Minibinder design against a Lachnospiraceae zinc ribbon domain-containing protein

A phenylalanine on the first helix marks a largely nonpolar site on this zinc ribbon domain-containing protein from Lachnospiraceae. Every structure and binding outcome described here is computed, not measured.

Target sequence: MERLKEFLEWHLQNPHNVNFKMIVAKEDREETLKAMHEISELLDTGLDPEQIQELKDRNTAKEMIITGFNHAIGCKVGECPKCGAMTRDYMRFCDDCGQRLK

Starting binder, 87 residues: MSREERVERIAEVAMRVKEARSDEEAREILREGLDEIEDLLDSGEITPFDRLVLIVMLAFLGYLVRNVEDEELRRRWERARRRVRNQ

Structure prediction before any mutation:
């Protein structure tokens, strides 16, 4: 782990490294660097590529499904479009599932 | 196999590729690497993480393919590369 992490970080910090250019063919360098970046990211987070995509999707803002109005507070109320939890119009994230709201 | 263990396999492959001192040693490194890659691909159970690891491993083994004249190993490498990219 520590050895490869150091190897990846060294090449990520210096993509023009002579050793990388010598070892990895020109046509493969972009794909290889992208894969090395994704591996490093997944190791740091502990998430897999599907989990990363789900987090990106969750961070795409969605409108709540409006179900009523709270006159005591003066806000619209509704349901999270993803999980159905109760929401209010000033919330920017669902408290239950983390879905970003607009 | 854990993600950490898979990443350590990349480091081992990279080290062996850089330290190869003869064509005979390079062929052995290629053969062993391709055996491992083919076994994983043949299992039918590669994850998206495994695919990333294989891309990097094949890229490093490609150095040996370019520097060692062995048509059988080159064809195996090319076939494995196509299989990974078709995942």

The binder meets the site mainly through its first and third helices. Every replacement is in the binder, and each design is compared with the parent, the best design up to that point.

Bearing V53I, the binder is predicted to bind about as strongly as the parent. Val53, on helix 3, only grazes target Ile39, whereas the longer isoleucine rests against it. The added contact brings no clear benefit, and Val53 stays.

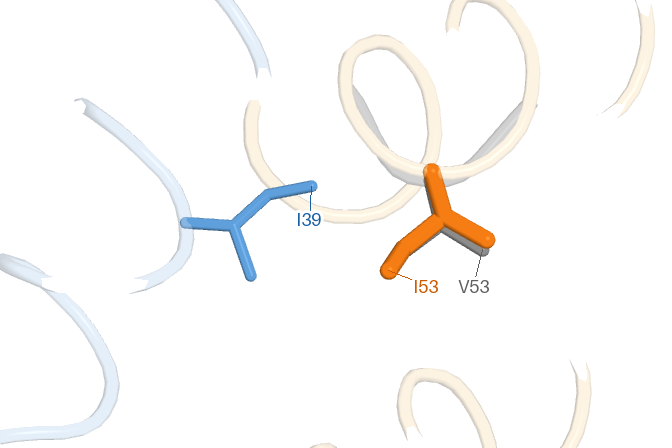
V53I beside target Ile39, with the old side chain gray, the new one orange and target residues blue. Throughout, dashed lines are the polar contacts of just the one model drawn; the description keeps to bonds found in a majority of the models.

Introduced into the parent, K18A produces a predicted gain in binding. The loop residue Lys18 lies against target Ile23, which alanine hardly reaches. Meanwhile binder Glu8 gains a hydrogen bond to the backbone of target Arg3, and binder Glu12 forms a salt bridge with that arginine. Removing a long, charged chain from a nonpolar spot may let helix 1 settle better. K18A is kept.

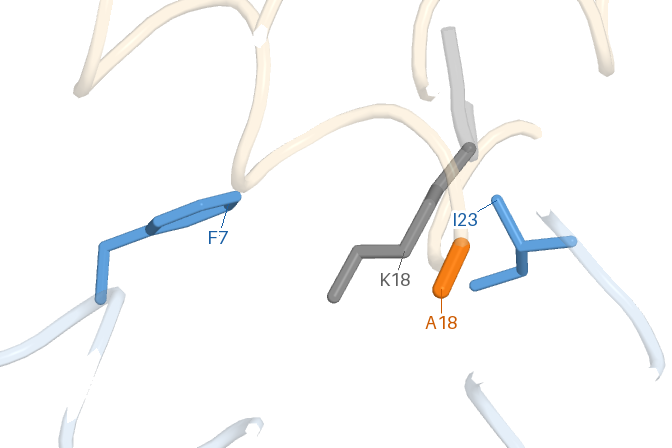
K18A with target Phe7 and Ile23.

Together, E8D and E45R are expected to weaken the complex. Glu8, on helix 1, hydrogen-bonds to the target backbone from Met1 to Leu4, but the shorter aspartate only brushes this stretch, and the Glu12 salt bridge disappears. Binder loop position 45 has no lasting contact with either side chain. The lost bonds may explain the result, though neither replacement is isolated. Both are dropped.

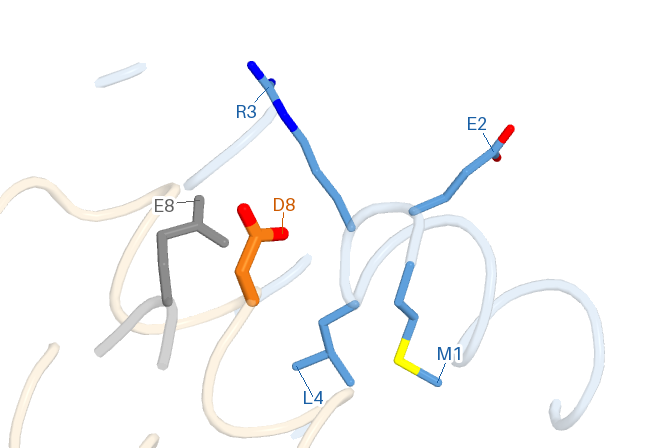
E8D with target Met1, Glu2, Arg3 and Leu4.

Relative to the parent, L52K with Y63F makes the predicted interaction stronger. On helix 3, Lys52 keeps the leucine's contacts with target Glu38 and Ile39 but leaves Ala35. Lysine plausibly suits this spot, offering a nonpolar stem to the isoleucine and a positive tip near the glutamate. Phe63 covers target Met22 and Ile23 as tyrosine does. The pair carries forward with shared credit.

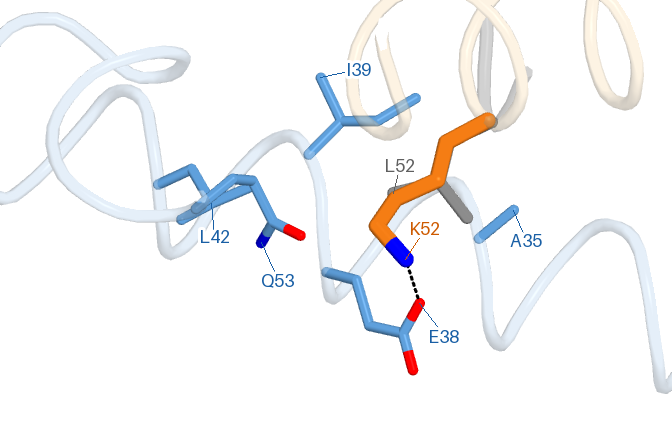
L52K with target Ala35, Glu38, Ile39, Leu42 and Gln53.

Carrying F63I and R66L, the design is predicted to be a weaker binder than the parent. Ile63 still touches target Ile23 but loses Met22. Leucine cannot reproduce the hydrogen bond from Arg66 to the backbone of target Ile23, and the contact with Ala25 goes too. Either loss could loosen this end of helix 3, and the parent stands.

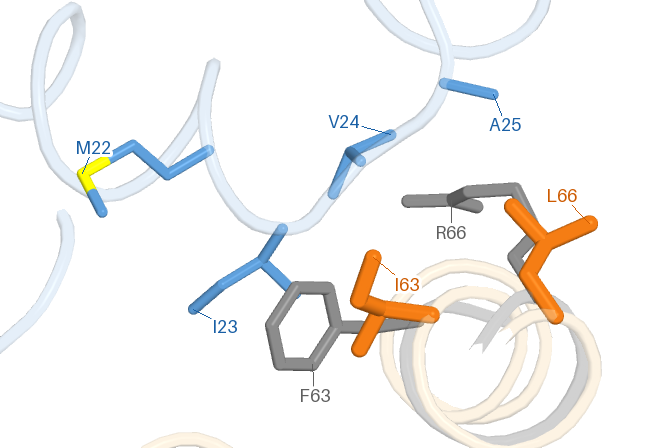
F63I and R66L with target Met22, Ile23, Val24 and Ala25.

M15I with F60I greatly weakens modelled binding. Met15, on helix 1, spans target Arg3, Glu6 and Phe7, while isoleucine just skims Arg3. Phe60, on helix 3, sits among target Phe7, His11, Phe20, Ile23, Val24 and Met36, while isoleucine only grazes Phe7 and Ile23. Both branched side chains cover less surface, so the cost cannot be assigned to one. Neither is kept.

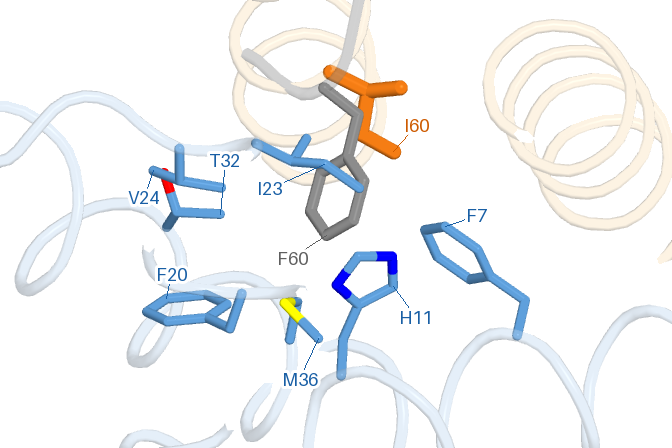
F60I with target Phe7, His11, Phe20, Ile23, Val24, Thr32 and Met36.

Bearing F49E and F63V, the binder is predicted to bind far less strongly, and the pair is discarded. No reliable bound arrangement emerges. In the parent, Phe49 of helix 3 nestles among target Met1, Leu4, Ile39, Leu42, Leu43 and Pro49, where burying a carboxylate would probably be costly. Valine also has less reach than Phe63 toward target Met22 and Ile23.

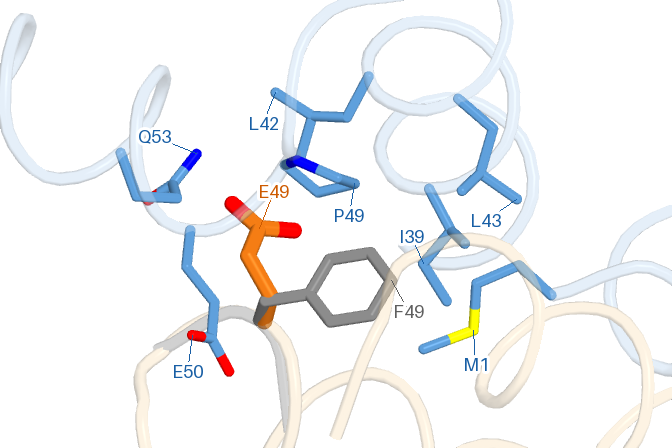
F49E, laid onto the earlier design's pose, with target Met1, Ile39, Leu42, Leu43, Pro49, Glu50 and Gln53.

Introduced together, R3Y and A18M produce a predicted loss in binding. Binder Arg3, on helix 1, forms a salt bridge with target Glu50, which tyrosine trades for contact with Met1 and Pro49. Met18 presses on target Ile23 more fully than alanine. The lost charge pair or renewed bulk in the loop could be responsible, and both replacements are set aside.

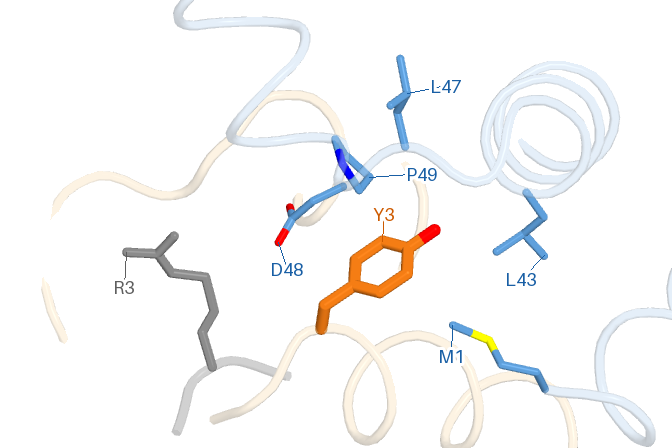
R3Y, with the old binder laid onto the new pose, beside target Met1, Leu43, Leu47, Asp48 and Pro49.

A59W with F60A is expected to weaken the complex severely, and is not retained. The binder's placement becomes too uncertain to read contacts. In the parent, Ala59 of helix 3 lies against target Thr32, where tryptophan may not fit. Alanine at 60 also removes the ring from the pocket beside target Phe7, so the cause is unresolved.

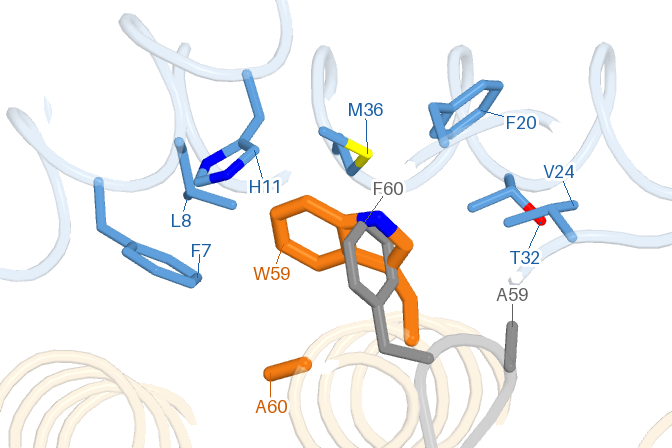
A59W and F60A with target Phe7, Leu8, His11, Phe20, Val24, Thr32 and Met36.

Relative to the parent, A14V with I55A makes the predicted interaction neither stronger nor weaker. Val14, on helix 1, meets target Phe7 as alanine does. On helix 3, Ala55 gives up the isoleucine's contact with target Glu31, and binder Arg85 loses its salt bridge to the same residue. These contacts seem dispensable here, but the parent is unchanged.

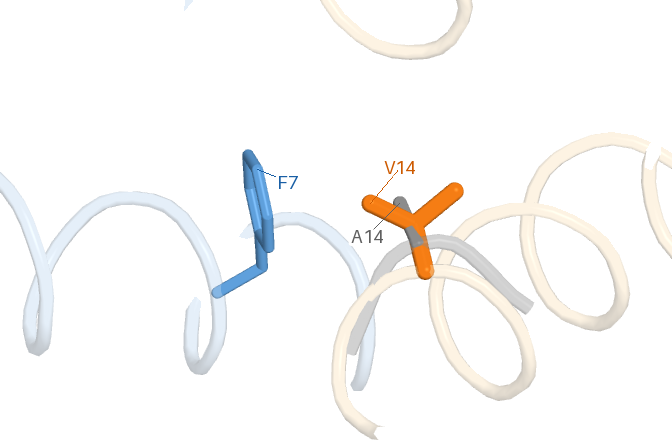
A14V beside target Phe7.

Carrying E4R and E8T, the design is predicted to be a much weaker binder. Arg4, on helix 1, lies against target Met1 as glutamate does. Thr8, however, makes none of the hydrogen bonds from Glu8 to the backbone of target Glu2, Arg3 and Leu4. Exposed backbone NH groups at the start of a helix suit a carboxylate, so losing that partner is a likely cause, although the charge reversal at 4 may contribute. Both are dropped.

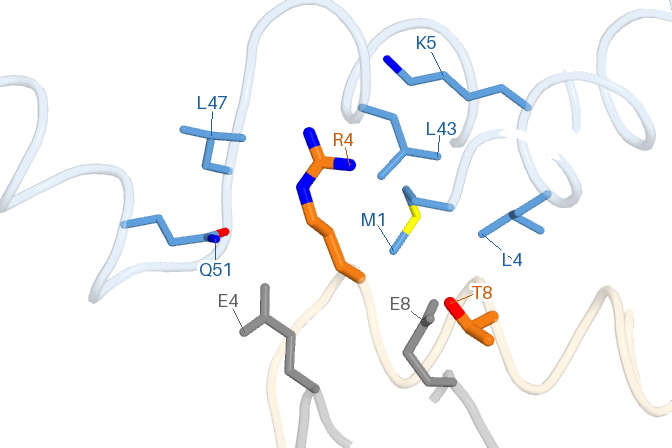
E4R and E8T, with the old binder laid onto the new pose, beside target Met1, Leu4, Lys5, Leu43, Leu47 and Gln51.

F60S leaves modelled binding about as it is. Of the broad pocket that Phe60 fills, serine touches only target Phe7, while binder Ala18 picks up target Trp10. The contacts do not explain this tolerance, but it cautions against blaming the earlier losses on removal of the ring alone. Phe60 stays.

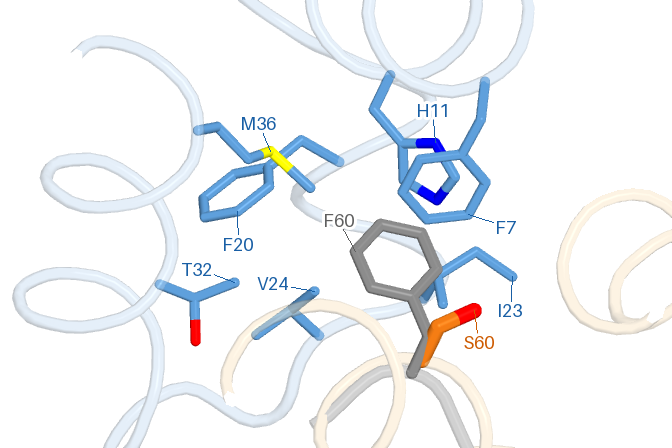
F60S with target Phe7, His11, Phe20, Ile23, Val24, Thr32 and Met36.

Bearing V7I and E8D, the binder is predicted to bind more strongly and becomes the parent. Ile7, on helix 1, rests on target Met1 as valine does. Asp8 hydrogen-bonds to the target backbone from Met1 through Leu4, adding Met1 to the glutamate's partners. Since E8D misses these bonds in the earlier design with E45R, its fit appears to depend on context, perhaps including the larger neighbor at 7.

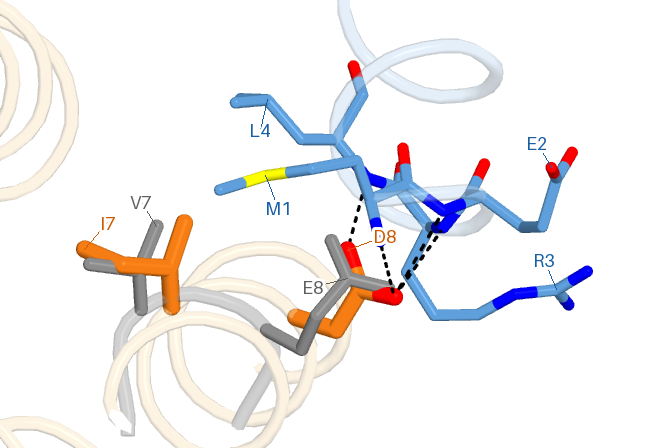
V7I and E8D with target Met1, Glu2, Arg3 and Leu4.

Introduced into this parent, A18F and F60I produce a predicted loss in binding. Phe18 reaches beyond target Ile23 to Trp10 and His11, but binder Val17 loses Ile23. Ile60 retains only target Phe7 and Ile23. Bulk in the loop or a poor fit of the branched isoleucine could be the cause, and neither is kept.

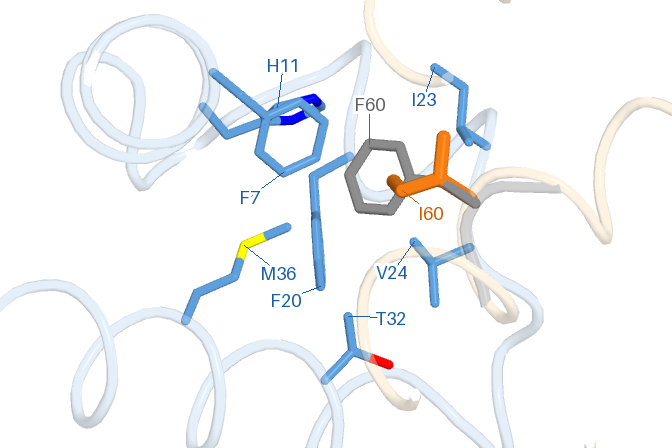
F60I with target Phe7, His11, Phe20, Ile23, Val24, Thr32 and Met36.

D8L with M57W is expected to weaken the complex greatly. Leucine's side chain cannot accept hydrogen bonds, so the Asp8 network with the target's first residues vanishes. On helix 3, Met57 touches target Phe7, whereas tryptophan finds no stable partner. The result fits a need for a carboxylate at 8, though M57W may share the cost. The pair is discarded.

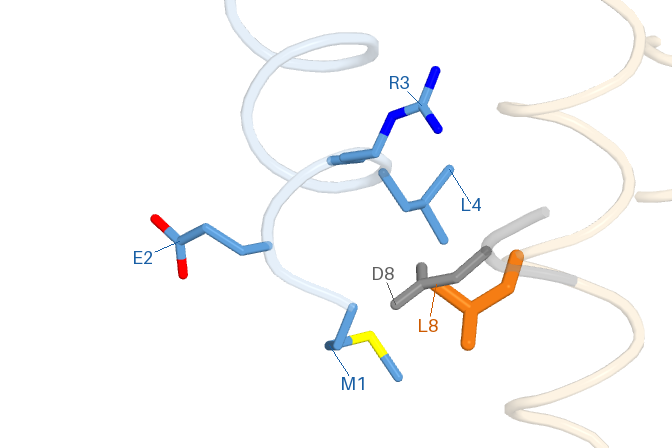
D8L with target Met1, Glu2, Arg3 and Leu4.

Relative to the parent, E4A with F63Y makes the predicted interaction no stronger or weaker. Ala4 retains little of the glutamate's contact with target Met1, and Tyr63 covers target Met22 and Ile23 like phenylalanine. The hydroxyl seems to matter little, hinting that L52K drives the earlier paired gain without establishing it. The parent stays.

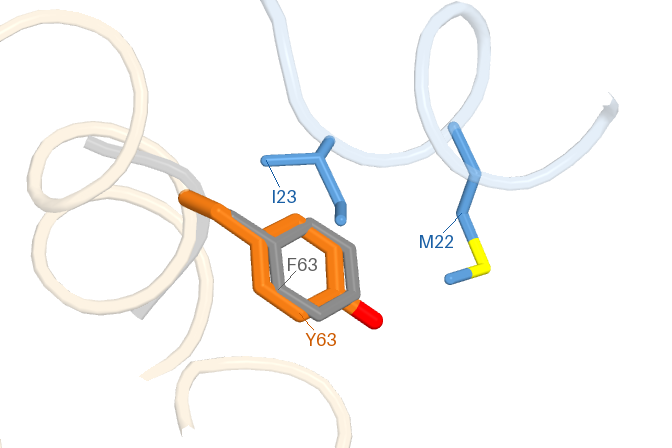
F63Y with target Met22 and Ile23.

The best design overall carries V7I, E8D, K18A, L52K and Y63F. Its predicted binding is far better than that of the starting binder, and its interface is modelled with confidence.

Final sequence: MSREERIDRIAEVAMRVAEARSDEEAREILREGLDEIEDLLDSGEITPFDRKVLIVMLAFLGFLVRNVEDEELRRRWERARRRVRNQ

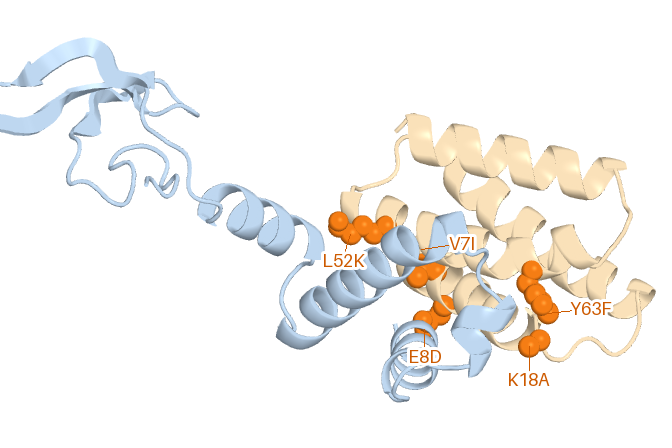
The final complex, with the target pale blue, the binder pale orange and side chains that differ from the start as orange spheres.

For this target, the predictions favor a carboxylate at binder position 8 facing the backbone of target Met1 to Leu4, best as aspartate alongside Ile7. They favor a nonpolar face built from binder Phe49 near target Leu42 and Leu43, Met15 and Met57 against target Phe7, and either aromatic ring at 63 over target Met22 and Ile23. Binder Phe60 makes extensive contacts, yet serine is tolerated there. Position 18 does best small. Binder Lys52, which forms a salt bridge with target Glu38 in the final model, and Arg66, which bonds to the target backbone, supply polar contacts.

The predictions disfavor designs with threonine or leucine at 8, a charge at 49, bulk at 18, tryptophan at 57 or 59, isoleucine at 60, or a branched aliphatic residue at 63. These warnings come largely from paired replacements, so each is provisional on its own.